Substitutions in a minibinder against a bacterial RidA family protein

Target, a bacterial RidA family protein: MSARVSFGLPIGFIAADITITLPRTPTERSSFCTSYAKDRGHGTEEVPGMIDLTLSGGGRFEAAGNYARLRRVGDHVFVAGTTAVEPSGRLHAPGDTYAQTRFVFDRIARLLDEAGATMADVVRTRAYLSDLSQAGEYVRAHGEVFAGIQPVATAVQAGLTMPGMMVEIEVDAIVRPREKN

Starting minibinder: MKSKRFRLFVLLDGNIYISAADEDDDEFIPIEDPEDMSKEEKKDVMEVMKIAEPIVKKIIRNRKF

A model of the two together, with the target as the first chain:
Amino acid sequence: MSARVSFGLPIGFIAADITITLPRTPTERSSFCTSYAKDRGHGTEEVPGMIDLTLSGGGRFEAAGNYARLRRVGDHVFVAGTTAVEPSGRLHAPGDTYAQTRFVFDRIARLLDEAGATMADVVRTRAYLSDLSQAGEYVRAHGEVFAGIQPVATAVQAGLTMPGMMVEIEVDAIVRPREKN
Amino acid sequence: MKSKRFRLFVLLDGNIYISAADEDDDEFIPIEDPEDMSKEEKKDVMEVMKIAEPIVKKIIRNRKF
Repeated sequence: MSARVSFGLPIGFIAADITITLPRTPTERSSFCTSYAKDRGHGTEEVPGMIDLTLSGGGRFEAAGNYARLRRVGDHVFVAGTTAVEPSGRLHAPGDTYAQTRFVFDRIARLLDEAGATMADVVRTRAYLSDLSQAGEYVRAHGEVFAGIQPVATAVQAGLTMPGMMVEIEVDAIVRPREKN
Repeated sequence: MKSKRFRLFVLLDGNIYISAADEDDDEFIPIEDPEDMSKEEKKDVMEVMKIAEPIVKKIIRNRKF
């Protein structure tokens, strides 16, 4: 990344909104002043290096509906319902639950990667299936994707927004503390 | 007083806009002119950019054709 910091207010589509809280330079006396300036009932101290991240997916309706593709607050990551609609607007593999499920989890993996998480951090999946006669195909794909990870899971039948759309999936993840070199 | 919190807006073209809030302030103020930053603020902005860099690089990389 070259020096591409711009100054002033953003103009254009915002892909990500990131708040980073830096620890104060610690001194033995700083905590006293901070405590006194804030009256009784002050909450927890801010966590050093906390990240609050909002990712946008490029959809125009996200702004109208005030929702995000992904939210990360500290170590907790939430991925919005994701379907097999390609960036072109074309539906991937219409009618094929297995292929669409693999496509969706690949997309979710890329979103998690952008947020500093991995599929290994996923603790919960929720799926909305349009055709329960293919539920075995969903289970097969999920099992392959989450081998060795074992998130809790729910799958239910639901009407989806396009003919041939078989799945919509959302996930929750909790980022593990990073091991360093 | 050093700024404690920084807010970054990442655009798809790779531009990053940054705002800062003092530790006892809950309103983020855009950095309008880099010449107005103190030496301490410049150091903090550099640290924030290092923390954000892996995320920003992945967003740009994953969303380019």

All structures and binding changes described here were predicted by computer, not measured experimentally.

1. Phe6Tyr/Pro34Ile altered two hydrophobic contacts: binder Phe6 paired its backbone with target Ile20 and lay against Leu22, while binder Pro34 rested on target Phe7. The variant ranked far worse and was dropped. No reliable complex was modelled, so neither substitution could be singled out.

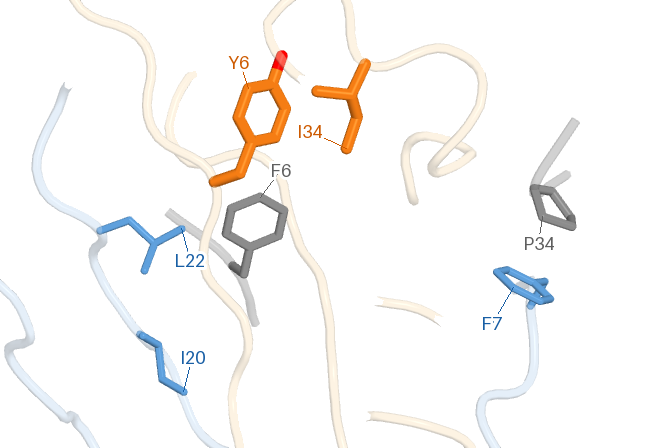
Phe6Tyr/Pro34Ile overlaid on the parent pose near target Phe7, Ile20 and Leu22, with old side chains gray, new ones orange and target residues blue. Only one of the repeated predictions is pictured each time, with dashes for its possible hydrogen bonds; the text counts only contacts that most of the models share.

2. In Gly14Met/Met49Tyr, binder Gly14 had only grazed target Arg4, and Met49 had leaned on target Val5. The pair was predicted to be tolerated, without gain, and the parent sequence stayed. Met14 reached target Ser2 and Ala3 and made a backbone hydrogen bond with Arg4, while Tyr49 kept the Val5 contact. Both sites apparently had room for more bulk.

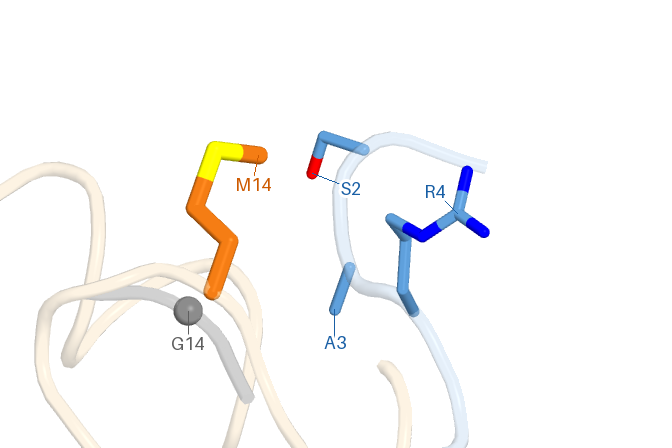
Gly14Met beside target Ser2, Ala3 and Arg4.

3. Phe9Met/Val56Leu replaced a binder ring lying across target Pro10, Ile14 and Asp17, and a helix valine that brushed target Ile18. The ranking hardly moved, and neither was kept. Met9 retained Pro10 and Ile14, and Leu56 packed against Ile18, suggesting that position 9 did not need an aromatic ring.

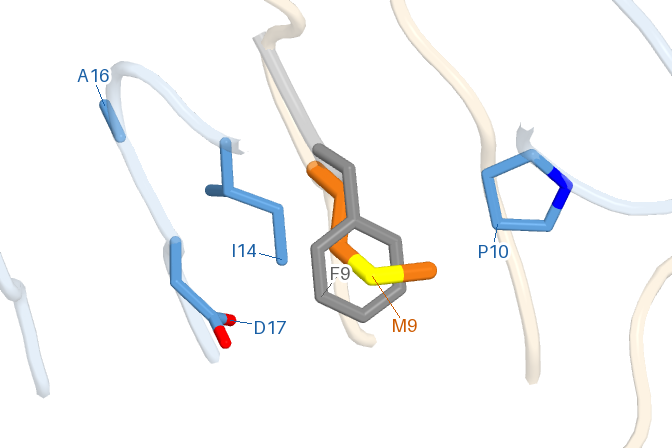
Phe9Met with target Pro10, Ile14, Ala16 and Asp17.

4. Lys2Ala/Leu8Lys/Asp44Glu changed binder Lys2, which had no stable partner, Leu8, whose backbone paired with target Ile18, and Asp44, which touched target Leu22. This was predicted to be highly damaging and was discarded. The placement of the binder became uncertain. A charge at a hydrophobic strand position is a plausible cause, though it was not tested alone.

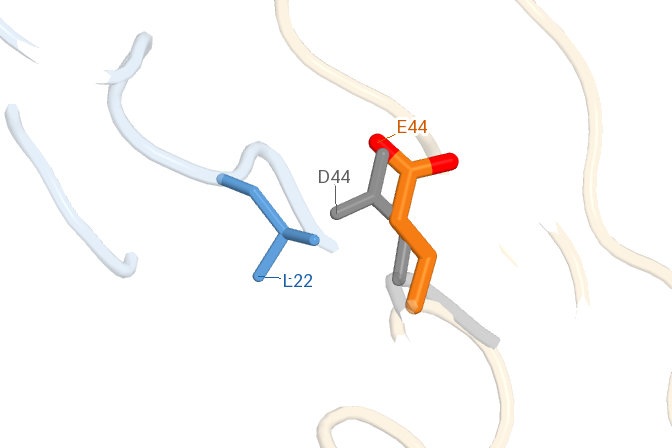
Asp44Glu overlaid on the parent pose beside target Leu22.

5. Arg5Lys/Lys58Arg exchanged basic residues where binder Arg5 lay on target Thr21 and Lys58 formed a salt bridge with target Asp113. The variant ranked better and became the parent sequence. Both new residues kept the same partners, so the contacts did not explain the gain. Arginine's broad guanidinium group may suit the carboxylate better, but Lys5 could equally have contributed.

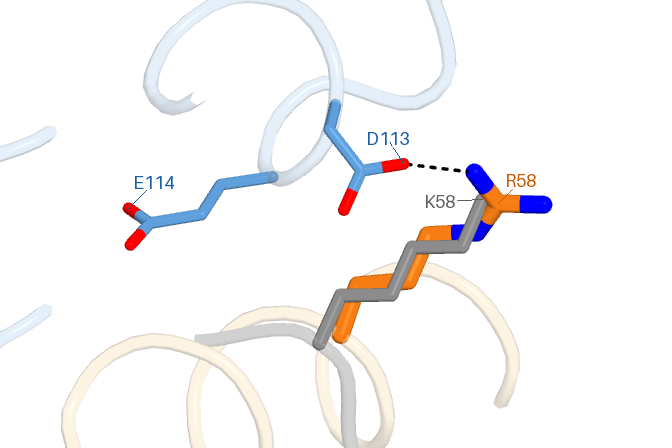
Lys58Arg with target Asp113 and Glu114.

6. Leu12Val/Glu32Leu involved two binder loops, with Leu12 against target Phe13 and Ala15, and Glu32 at the fringe of target Phe7. The prediction was severely damaging, leaving the parent sequence in place. No dependable pose emerged. Valine branches close to the backbone and may have fitted poorly in the turn between the binder's strands.

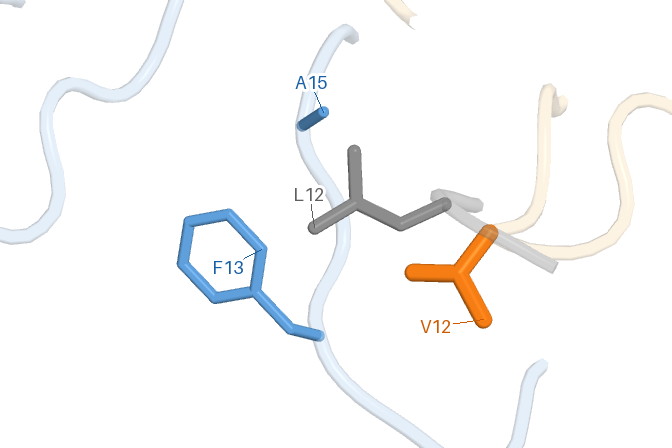
Leu12Val overlaid on the parent pose near target Phe13 and Ala15.

7. Phe6Leu/Leu8Phe/Arg63Phe altered the binder residues paired with target Ile20 and Ile18, along with Arg63, which formed a salt bridge with target Glu114 and a hydrogen bond to the Ser56 backbone. It ranked far worse and was set aside. The complex could not be modelled convincingly. Phenylalanine can make neither of the arginine's polar bonds, although the strand substitutions may also have mattered.

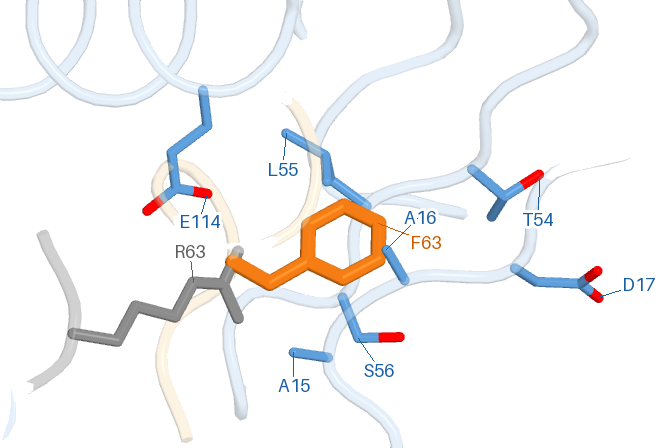
Arg63Phe overlaid on the parent pose, with target residues including Leu55, Ser56 and Glu114.

8. In Ser3Gly/Lys43Glu/Val48Ala, binder Ser3 had skimmed target Thr21, Leu22 and Arg24, Lys43 had no lasting contact, and Val48 had packed against target Ile20 and Leu22. The combination was predicted to be advantageous, and all three were carried forward. Gly3 and Glu43 made no persistent contacts. Ala48 kept only Ile20, which binder Ala52 now also reached. The smaller side chain may have let the helix settle closer, but its effect was not isolated.

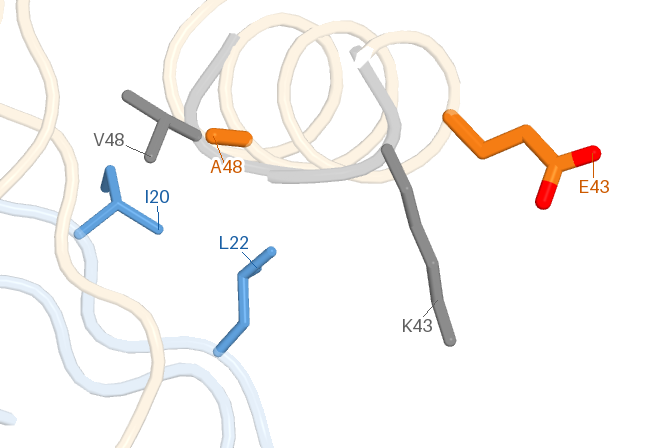
Val48Ala and Lys43Glu, shown with target Ile20 and Leu22.

9. Arg7Pro/Glu40Lys/Met49Phe replaced binder Arg7, salt-bridged to target Asp17, Glu40, in marginal contact with target Thr25, and Met49, on target Val5. The variant fell far below the parent sequence in the ranking and was dropped. Its pose was unresolved. Proline is the likeliest cause, since it removes the charge and distorts strands, whereas an aromatic residue at 49 had been tolerated earlier.

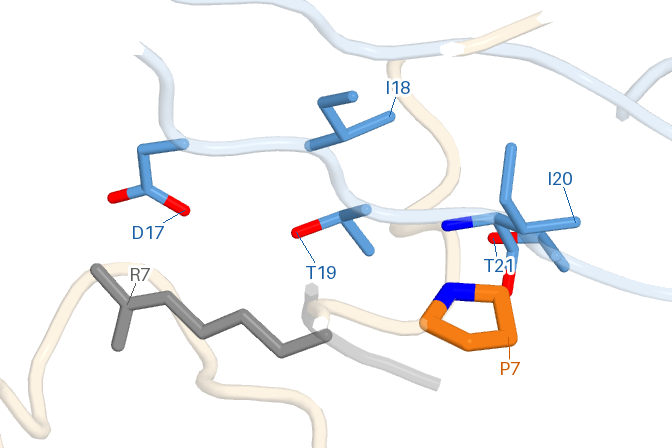
Arg7Pro overlaid on the parent pose along target Asp17 to Thr21.

10. Asp44Pro/Ile59Gln changed the binder helix where Asp44 met target Leu22 and Ile59 met target Leu55 and Glu114. Predicted to be very damaging, it was not retained. Pro44 scarcely reached Leu22, and Gln59 left Leu55 for Ala16 and a hydrogen bond to the Glu114 backbone. Binder Arg63 lost its bonds to target Ser56 and Glu114, and binder Asn62 its bond to the target Arg110 backbone. The helix had probably shifted, through the proline, the lost hydrophobic contact or both.

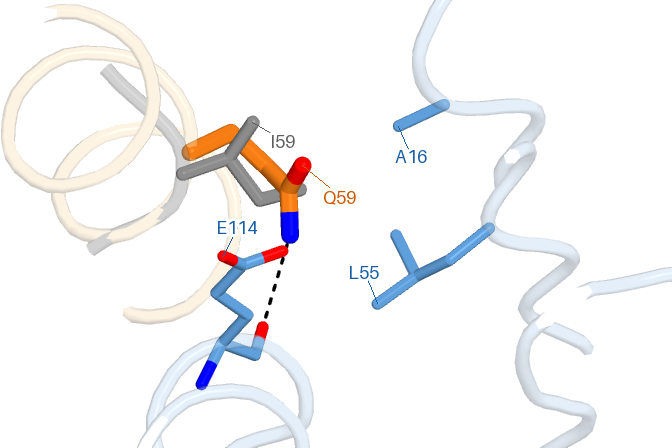
Ile59Gln with target Ala16, Leu55 and Glu114.

11. Phe6Tyr/Leu11Ala altered the binder's first strand at Phe6, beside target Ile20 and Leu22, and Leu11, against target Ile11 and Gly12. It ranked worse, and the parent sequence stood. Tyr6 preserved the backbone pairing and the Leu22 contact, but Ala11 only brushed the target loop. Lost packing there seems likely, although a cost from the tyrosine hydroxyl cannot be excluded.

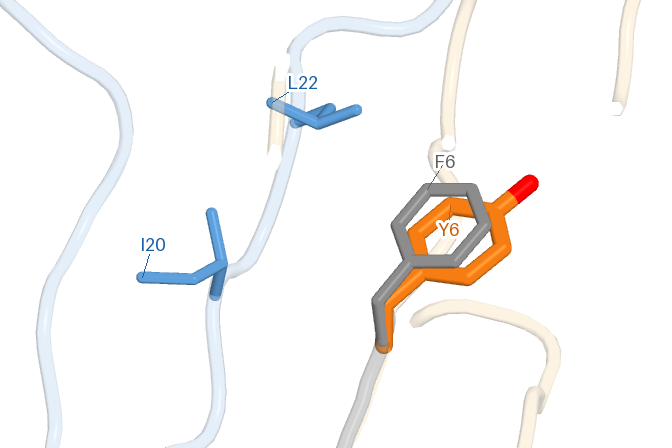
Phe6Tyr beside target Ile20 and Leu22.

12. Leu11Tyr/Ala48Lys/Arg63Lys replaced binder Leu11 on target Ile11 and Gly12, Ala48 on target Ile20, and Arg63 at target Ser56 and Glu114. A large drop in ranking ruled it out. There was no trustworthy complex to inspect. Tyrosine and lysine may have been too large at 11 and 48, and Lys63, though still positive, offered fewer ways to hydrogen-bond.

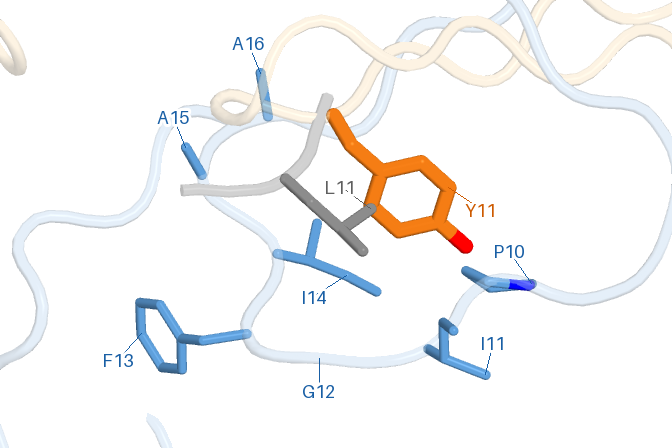
Leu11Tyr overlaid on the parent pose beside target Pro10 to Ala16.

13. Asn15Ser/Glu32Phe/Glu53Asn changed peripheral binder residues: Asn15 grazed target Arg4, Glu32 grazed Phe7 and Gly8, and Glu53 touched Met1. The set was predicted to be damaging and was left behind. Ser15 lightly touched target Ser6 and Phe32 packed on Gly8, but Asn53 let go of Met1, and binder Asn62 lost its bond to target Arg110. The added ring evidently did not compensate, though the cause was unclear.

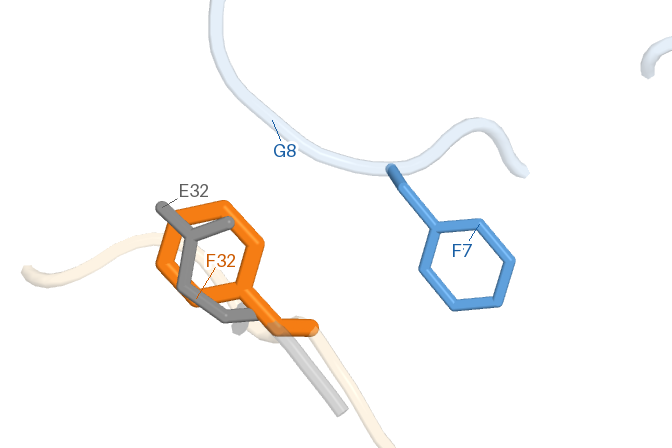
Glu32Phe next to target Phe7 and Gly8.

14. Leu11Val/Leu12Ile/Ile51Leu exchanged aliphatic residues, with binder Leu11 on target Ile11 and Gly12, Leu12 backbone-paired with target Phe13, and binder Ile51 on target Ile20 and Ile51. The variant ranked far worse and was not adopted. Ile12 kept its contacts, but Val11 lost target Ile11, Leu51 lost target Ile51, and the Asn62 bond to target Arg110 disappeared. Shape seemed to matter as well as hydrophobicity.

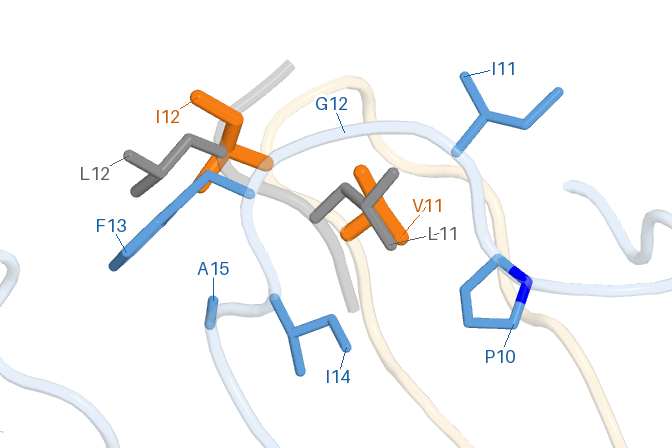
Leu11Val/Leu12Ile against target Pro10 to Ala15.

15. Phe6Leu/Gly14Glu/Arg63Gly replaced binder Phe6 at target Ile20 and Leu22, Gly14 close to target Ala3 and Arg4, and Arg63 at target Ser56 and Glu114. The predicted damage was large, so the parent sequence remained. Leu6 held its contacts, and Glu14 gained target Met1 and a backbone bond with Arg4. Gly63 made no stable contact, and binder Asn62 again released target Arg110. Losing the arginine anchor probably outweighed the additions.

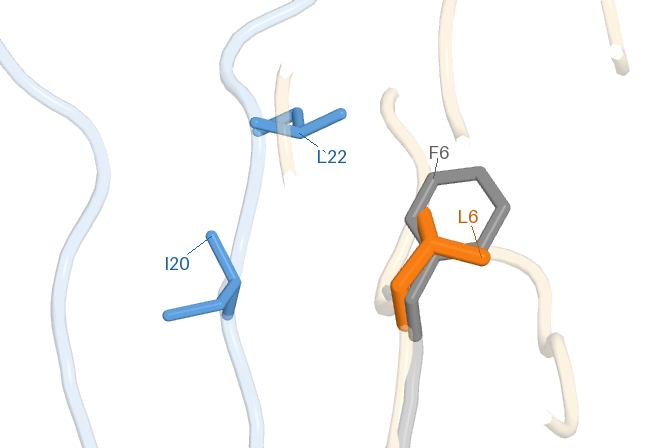
Phe6Leu beside target Ile20 and Leu22.

16. Phe9Leu/Leu12Glu/Phe65Leu changed binder Phe9 on target Pro10, Ile14 and Asp17, Leu12 on target Phe13, and Phe65, which skimmed target Ala15. This variant was predicted to be advantageous and was adopted. Leu9 kept the ring's partners, Glu12 kept the Phe13 pairing and added Ala15, and the backbones of binder Leu65 and Gly14 hydrogen-bonded to target Arg4. Glutamate may suit the turn better than the β-branched valine and isoleucine, though none was tested alone. The Asn62 bond to target Arg110 vanished here too, so it was apparently dispensable.

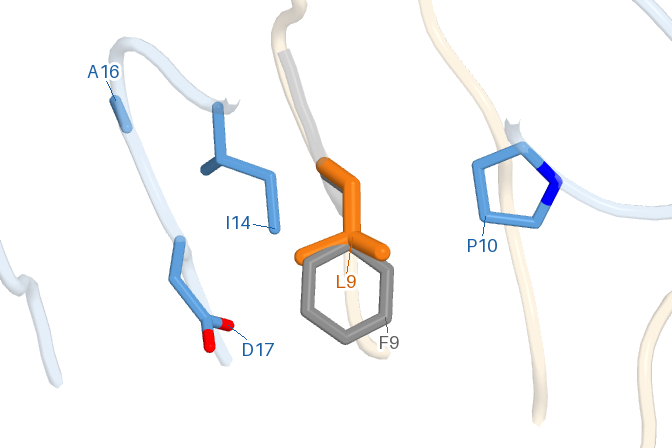
Phe9Leu with target Pro10, Ile14, Ala16 and Asp17.

The best design came from variant 16 and carried Ser3Gly/Arg5Lys/Phe9Leu/Leu12Glu/Lys43Glu/Val48Ala/Lys58Arg/Phe65Leu. It ranked far better than the start, with a confidently predicted interface.

Final sequence: MKGKKFRLLVLEDGNIYISAADEDDDEFIPIEDPEDMSKEEKEDVMEAMKIAEPIVKRIIRNRKL

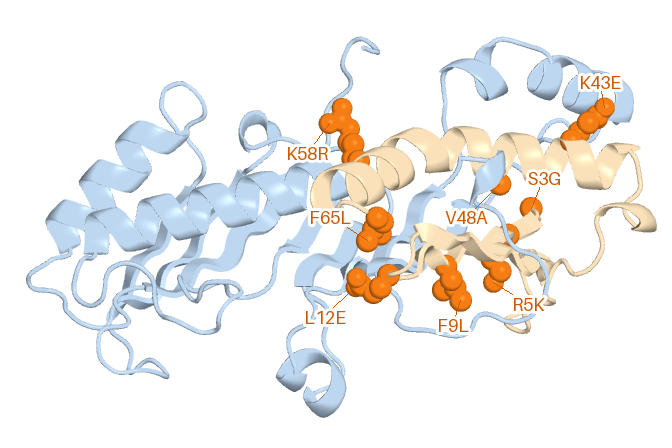
The final complex, with the target pale blue, the binder pale orange and side chains that differ from the start as orange spheres.

For this target, the predictions favored a binder that pairs backbone to backbone, using residues 4 to 12 along target Leu22 to Phe13, and Ile16 against target Arg4 and Ser6. On the first strand they favored keeping Phe6 on target Leu22, Leu8 beside Ile18, Arg7 opposite Asp17 and Leu11 against the loop around Pro10 and Ile14. Position 9 accepted phenylalanine, methionine or leucine, and the turn accepted Glu12.

On the binder helix, the favored arrangement was a small Ala48 on target Ile20, with Ile51 and Ile59 covering target Ile20, Ile51 and Leu55. Arg58 and Arg63 met the acidic target pair Asp113 and Glu114, and Arg63 also bonded to the Ser56 backbone.

The predictions argued against proline within the strand or helix, lysine at 8 or 48, a polar residue at 59, β-branching at 12, and replacing Phe6, Leu11 or Arg63. Every variant combined substitutions, so these preferences are inferences, best supported where different replacements at one position repeatedly ranked worse.